The target is an EfeO-type cupredoxin-like domain-containing protein from Hyphomicrobiales.

Target sequence: MTSAFRRLIAASMLAGFGAWSAAAQTAPTGAAPAAVAPAYTPTNAAGQIEVVLKDHVFTPSQIRVPAGKRTQLLIKNQDPTADEFDSSALKVEKVVGGNSEGVVRLRELDPGTYPFMGEFNPTTAQGVVIAE

Starting binder: SEAARELAKRVYREVLRRFGDSEEAREFAALFASEVLEDYPELDEEELERVFEEYVKEFPKEFEEYLERRRRAR

A model of the two together, with the target as the first chain:
Amino acid sequence: MTSAFRRLIAASMLAGFGAWSAAAQTAPTGAAPAAVAPAYTPTNAAGQIEVVLKDHVFTPSQIRVPAGKRTQLLIKNQDPTADEFDSSALKVEKVVGGNSEGVVRLRELDPGTYPFMGEFNPTTAQGVVIAE
Amino acid sequence: SEAARELAKRVYREVLRRFGDSEEAREFAALFASEVLEDYPELDEEELERVFEEYVKEFPKEFEEYLERRRRAR
């Protein structure tokens, strides 16, 4: 049922209505930035964090990694154009061809936020690695 | 290969230097950079400069053809 708006008008109702069917709403949502939000971005079976580049946008654009540990990103470029995963903060520059994949290996990072971008589309292809 | 990725990056940058940093030039540069990686999955570092110069010779014709296709697609 109940987005905040619905609650306001229903004020009186409990969320009995498909709190729910959720189908998709799940929410998995990481909808709530709960204190127990997964600390780190999930990895695939090979232990890599998958990052899709499509329509010149990285998804996810916020990537959480454990501070002090090496991690790997698997950049899956679904655009026909090449782009470059580029971050001076991470000390990484890696061109990934169209409809191809590339692995970016991250060093052990101190806690902090490390911006990255797609150098060939810097106004749209942006993101951050958050080490914590 | 690392040399091939460097070549692709150089090609991209040189397109923008020659034709300006426009939406059309960026798209062309990125498509051409992707083609470089397909043409040279492996590249010897000593060949990089020679191959780069060969691509540079193609830029005017290839960019003109790209713009023509884009114009026809409206």

All structures and binding effects here are computed predictions, not measurements.

The first mutant, Y12I+A30L+A33L, gives a predicted loss against the starting binder, which remains the incumbent. In the incumbent, Y12 rests against target F120 and hydrogen-bonds to its backbone, A30 lies against target T81 and shares a backbone hydrogen bond with A82, and A33 grazes target A82 and F120. The mutant cannot be placed reliably, so its contacts are unknown.

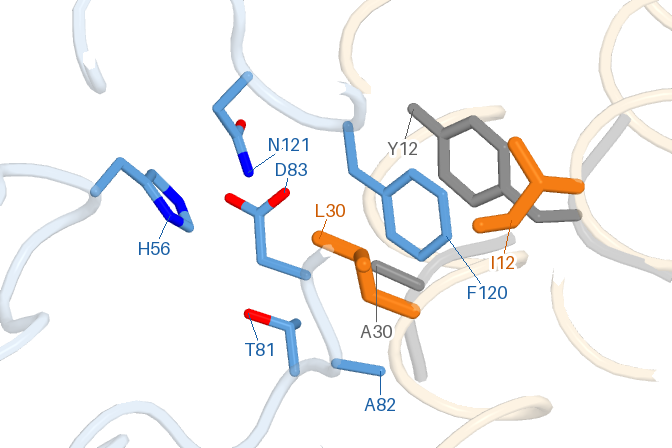
A30L and Y12I on the incumbent's pose near target T81, A82 and F120, with old side chains gray, new ones orange and target residues blue. Here and below, any dashes link polar atoms that lie close in one sampled model; the text goes by what most predictions agree on, which may be fewer bonds.

With Y12L alone, predicted binding is reduced. Leucine keeps this helix 1 position hydrophobic but has neither the ring nor the hydroxyl of tyrosine. No trustworthy pose emerges, so a poorer fit against target F120 is only an inference.

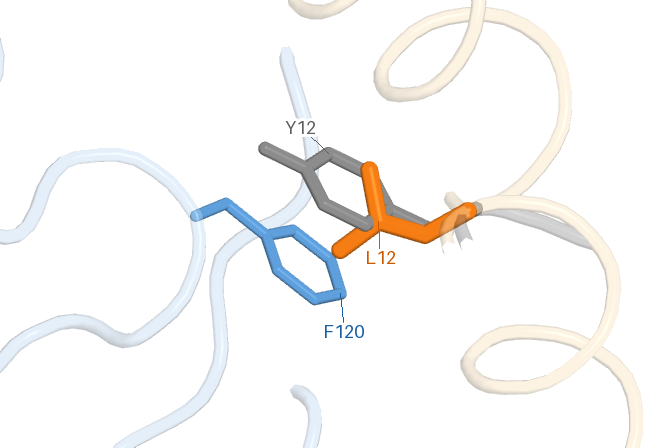
Y12L on the incumbent's pose, beside target F120.

R5I+E27G+L31M is predicted to destabilize the complex. It removes a positive charge near target K94, a glutamate that brushes target T81, and a leucine seated against target P80 and T81. Glycine might also loosen helix 2, but the binding mode is uncertain and the three effects cannot be separated.

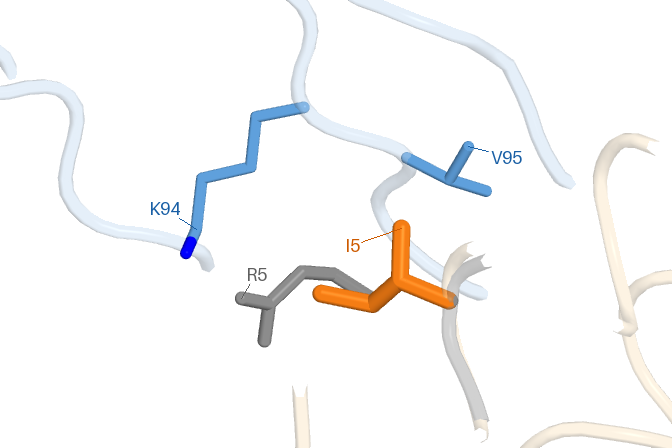
R5I on the incumbent's pose, near target K94 and V95.

For E27K, the predicted effect is negative. Binder E27 makes only marginal contact with target T81, yet reversing its charge leaves no dependable pose. The contacts do not explain this result.

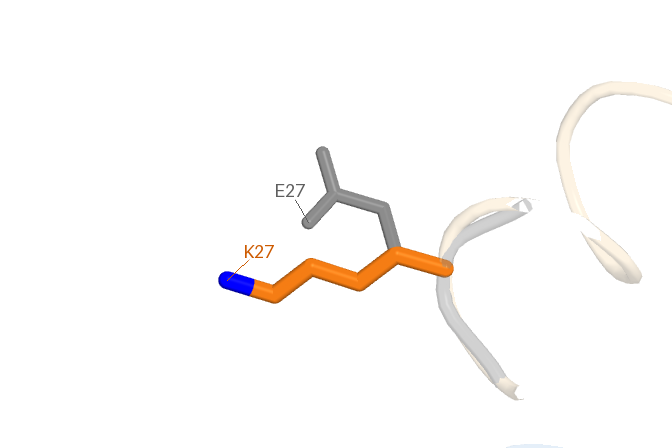
E27K on the incumbent's pose, with no target residue close enough to draw.

S34L brings a predicted loss. On helix 2, S34 nestles against target A82 and hydrogen-bonds to the backbone of target G98. Leucine's side chain cannot make that bond and may be too bulky beside these loops, though its actual placement is unresolved.

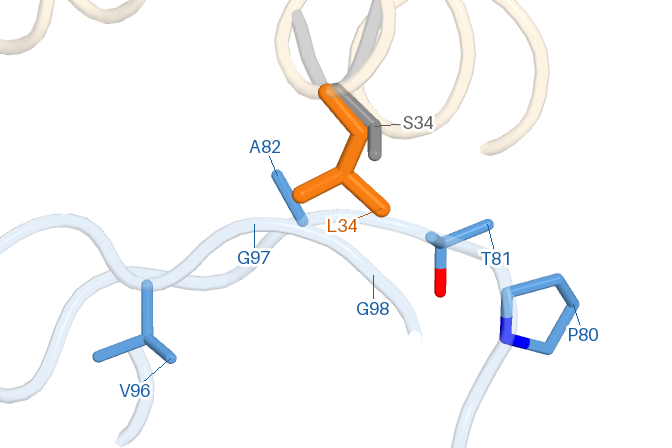
S34L on the incumbent's pose, near target A82, G97 and G98.

R5L reduces predicted binding. Removing the like-charge pairing with target K94 sounds helpful, but the mutant has no convincing docked arrangement. Perhaps this helix 1 site suits a polar side chain better than a purely hydrophobic one.

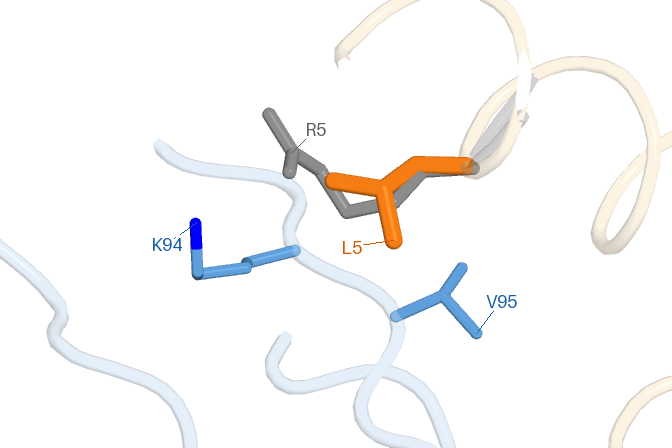
R5L on the incumbent's pose, near target K94 and V95.

The predicted effect of Y12Q+A30R+L31V is negative. The ring beside target F120 disappears, a long arginine lands where the binder backbone meets target A82, and the side chain against target P80 and T81 shortens. With the new geometry uncertain, any of these could be responsible.

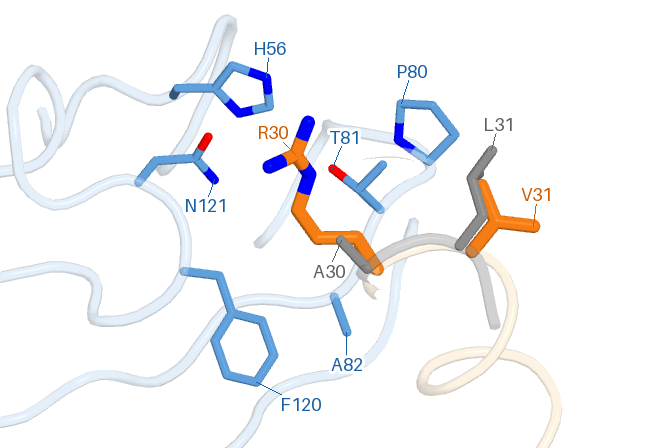
A30R and L31V on the incumbent's pose, near target P80, T81 and A82.

A33R is predicted to destabilize the complex. The original alanine only skims target A82 and F120, but light contact need not mean spare room. A large charged group may crowd this spot, although there is no reliable pose to confirm it.

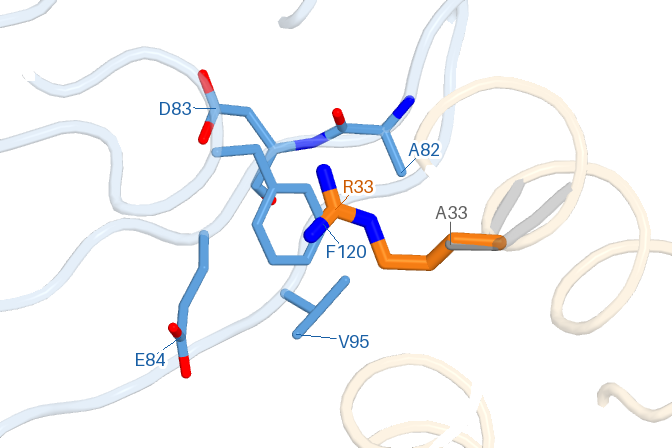
A33R on the incumbent's pose, near target A82, E84 and F120.

K9M+Y12Q+A33V yields a predicted loss. Binder K9, on helix 1, forms salt bridges with E84 and E93 on the target's strands, which neutral methionine cannot replace. The ring facing target F120 goes too, and the mutant's placement is unclear, so the lysine's share is unknown.

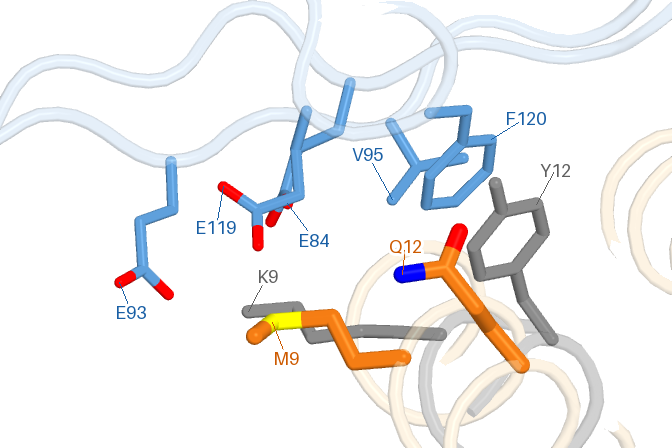
K9M and Y12Q on the incumbent's pose, near target E84, E93 and F120.

Predicted binding is reduced for R5M+L31I+S34Q. The charge near target K94 is removed, the side chain against target P80 and T81 changes shape, and the serine bonded to target G98 becomes a longer amide. Glutamine may overshoot that backbone, but no credible pose is available to check.

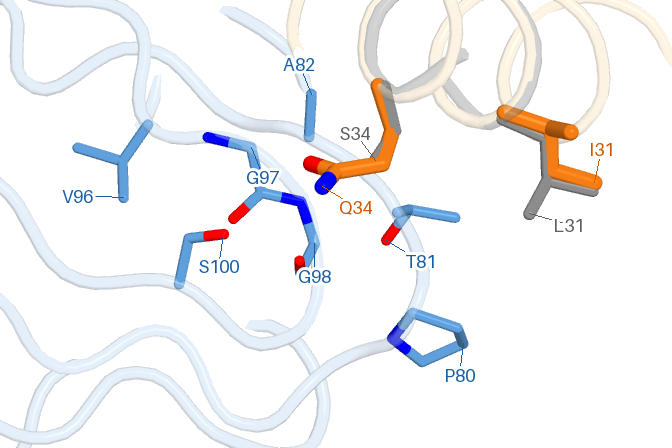
S34Q and L31I on the incumbent's pose, near target P80, T81, A82 and G98.

Y12F+A30Q+S34L has a negative predicted effect. It retains a ring for target F120 while enlarging two small residues that sit against target T81 and A82. Crowding is plausible, but the complex is too uncertain to single out a substitution.

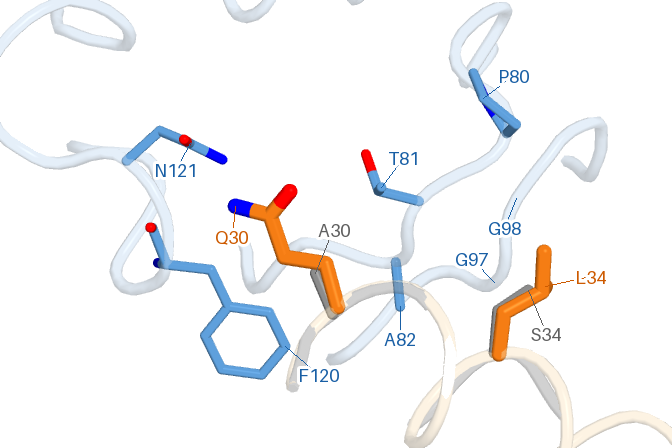
S34L and A30Q on the incumbent's pose, near target T81, A82 and G98.

Y12R+L31K+L37T comes out as a predicted loss. Charged residues replace those lying against target F120, P80 and T81, and threonine replaces a leucine that lightly meets target V95, V96 and G97. Losing hydrophobic surface may be the cost, though the new contacts cannot be established.

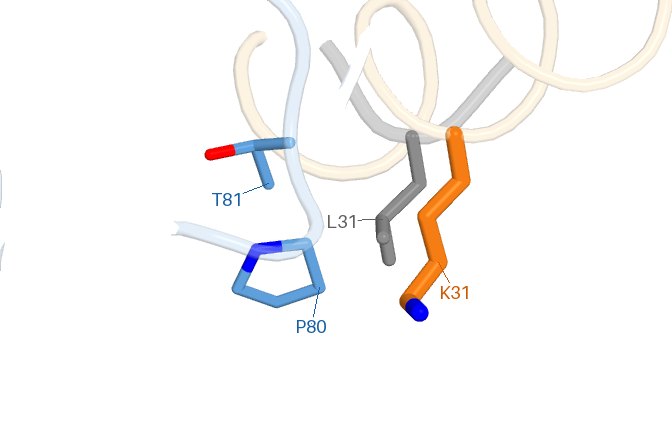
L31K on the incumbent's pose, beside target P80 and T81.

With Y12W+E27I+L31M, predicted binding is reduced, and the starting binder is still the incumbent. The ring facing target F120 grows, and both substituted residues near target T81 change shape. No firm pose results, which suggests that hydrophobic character alone is not enough.

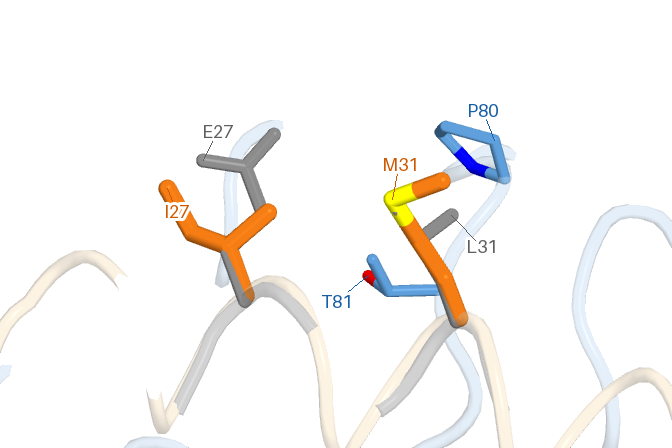
L31M and E27I on the incumbent's pose, beside target P80 and T81.

Y12F+E38R+E58L produces a large predicted gain and becomes the incumbent. F12 stays against target F120 but gives up tyrosine's hydrogen bond to its backbone. Binder positions 38 (helix 2) and 58 (helix 3) have no persistent target contact before or after, so the contacts do not explain the gain. Those substitutions make the binder's net charge more positive and could act through electrostatics or its fold. Y12F cannot take the credit alone, as it is never isolated and also appears in an earlier predicted loss.

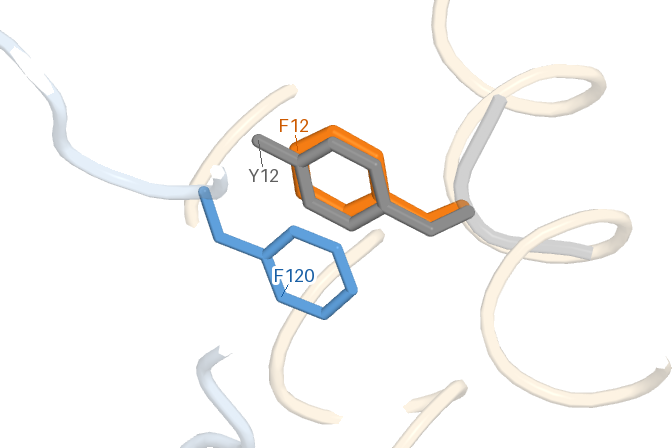
Y12F beside target F120.

R5Q improves predicted binding and is carried forward into the incumbent. Arginine sits against target V95 but close to the positive K94. Glutamine keeps the V95 contact, drops the like charge and adds a hydrogen bond to the V95 backbone. The pose shifts, and binder K9 now reaches V95 too. Since R5L also removes the charge, the amide's hydrogen bond may be what matters, although leucine is tested only on the starting binder.

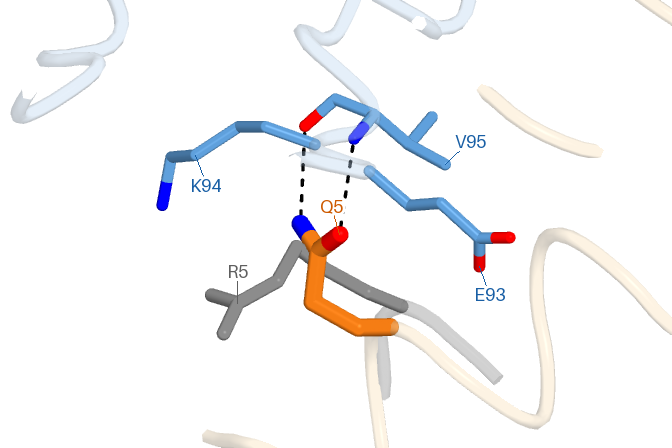
R5Q near target E93, K94 and V95.

S34T is predicted to destabilize the complex. Threonine hydrogen-bonds to the backbones of target P80 and A82 as well as G98, but serine's snug contact with A82 is lost. The binder shifts, bringing its E35 against target F5 and L8 and its K61 near the like-charged target R6. The added methyl may disturb the fit by more than the extra bonds repay.

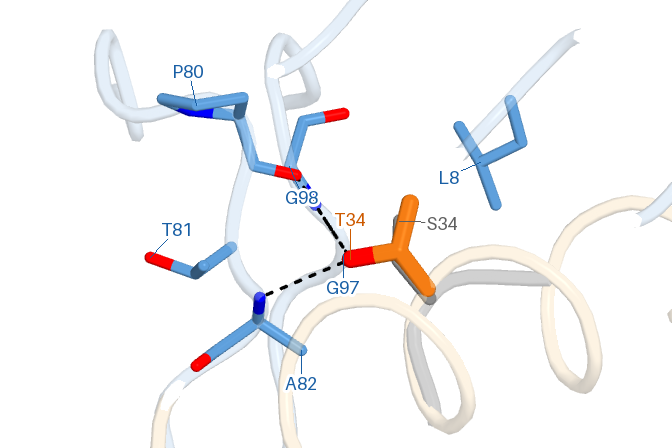
S34T near target P80, A82 and G98, with the old binder laid onto the new pose.

A30G+L48I+K61E leaves predicted binding essentially unchanged, so the incumbent stays. In a shifted pose, G30 keeps the backbone hydrogen bond with target A82 but loses alanine's contact with T81. On helix 3, position 48 still has no lasting target contact, and E61 just brushes target R6. The alanine methyl may be dispensable, unless the other substitutions offset its loss.

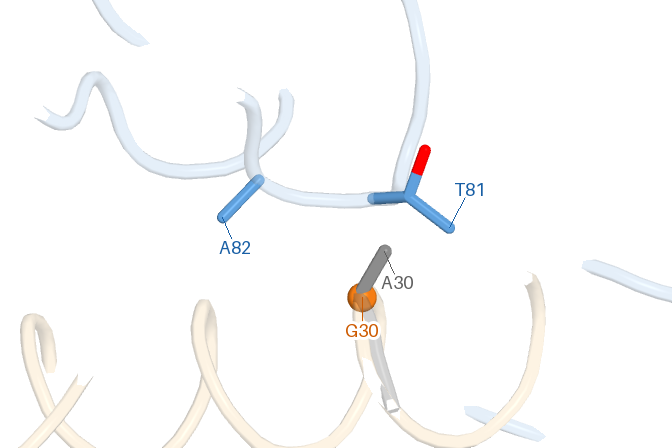
A30G near target T81 and A82, with the old binder laid onto the new pose.

A8T+F12D+R26V causes a large predicted loss. In the incumbent, A8 grazes target V95, F12 rests on target F120, and R26 hydrogen-bonds to the backbones of target E119 and F120. Aspartate swaps the ring for a negative charge near E119, and valine has no side-chain hydrogen-bond donor. The hold on this loop probably suffers, but the mutant cannot be positioned reliably and no substitution is isolated.

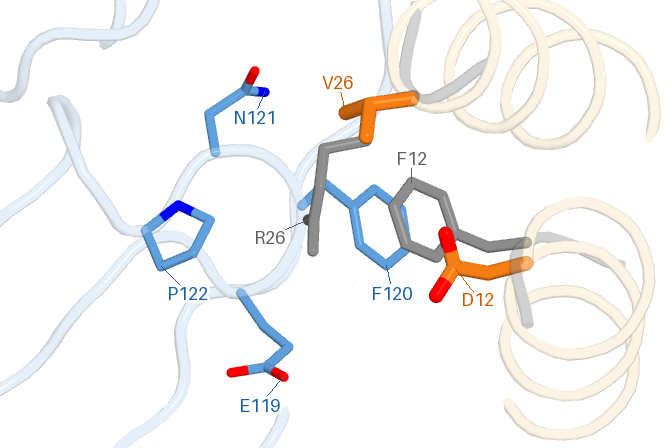
R26V and F12D on the incumbent's pose, near target E119 and F120.

The best design overall is the starting binder plus R5Q+Y12F+E38R+E58L, with a large predicted gain and a confidently modelled interface.

Final binder: SEAAQELAKRVFREVLRRFGDSEEAREFAALFASEVLRDYPELDEEELERVFEEYVKLFPKEFEEYLERRRRAR

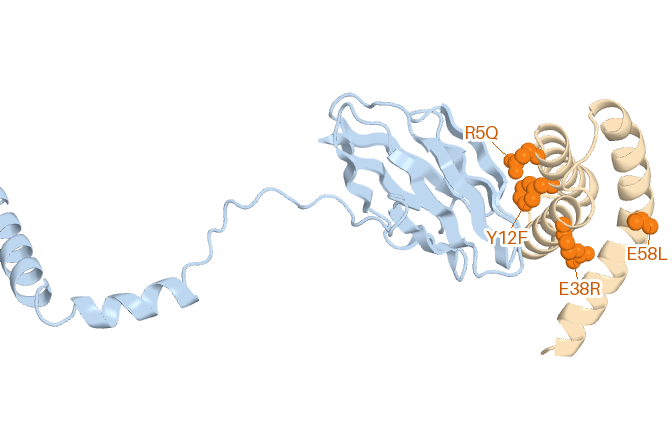
The whole final complex, with the target pale blue, the binder pale orange and side chains that differ from the start as orange spheres.

For this target, the predictions favor a helix 1 with a neutral hydrogen-bonding residue at position 5 for target V95, a lysine at 9 for target E84 and E93, and a ring such as phenylalanine at 12 for target F120. On helix 2, they favor keeping R26 for the backbone of target E119 and F120, and small residues at 30, 33 and 34 beside the target loops, with serine at 34 bonding to G98. Binder L31 covers target P80 and T81, while L37 rests on target V95. R38 and L58 are worth retaining, though their roles are unexplained.

The support for positions 9, 26, 30, 31 and 37 comes from modelled contacts and combined substitutions only. Single substitutions argue against leucine at 5 or 12, lysine at 27, arginine at 33 and added bulk at 34, where even threonine reduces predicted binding despite its extra hydrogen bonds.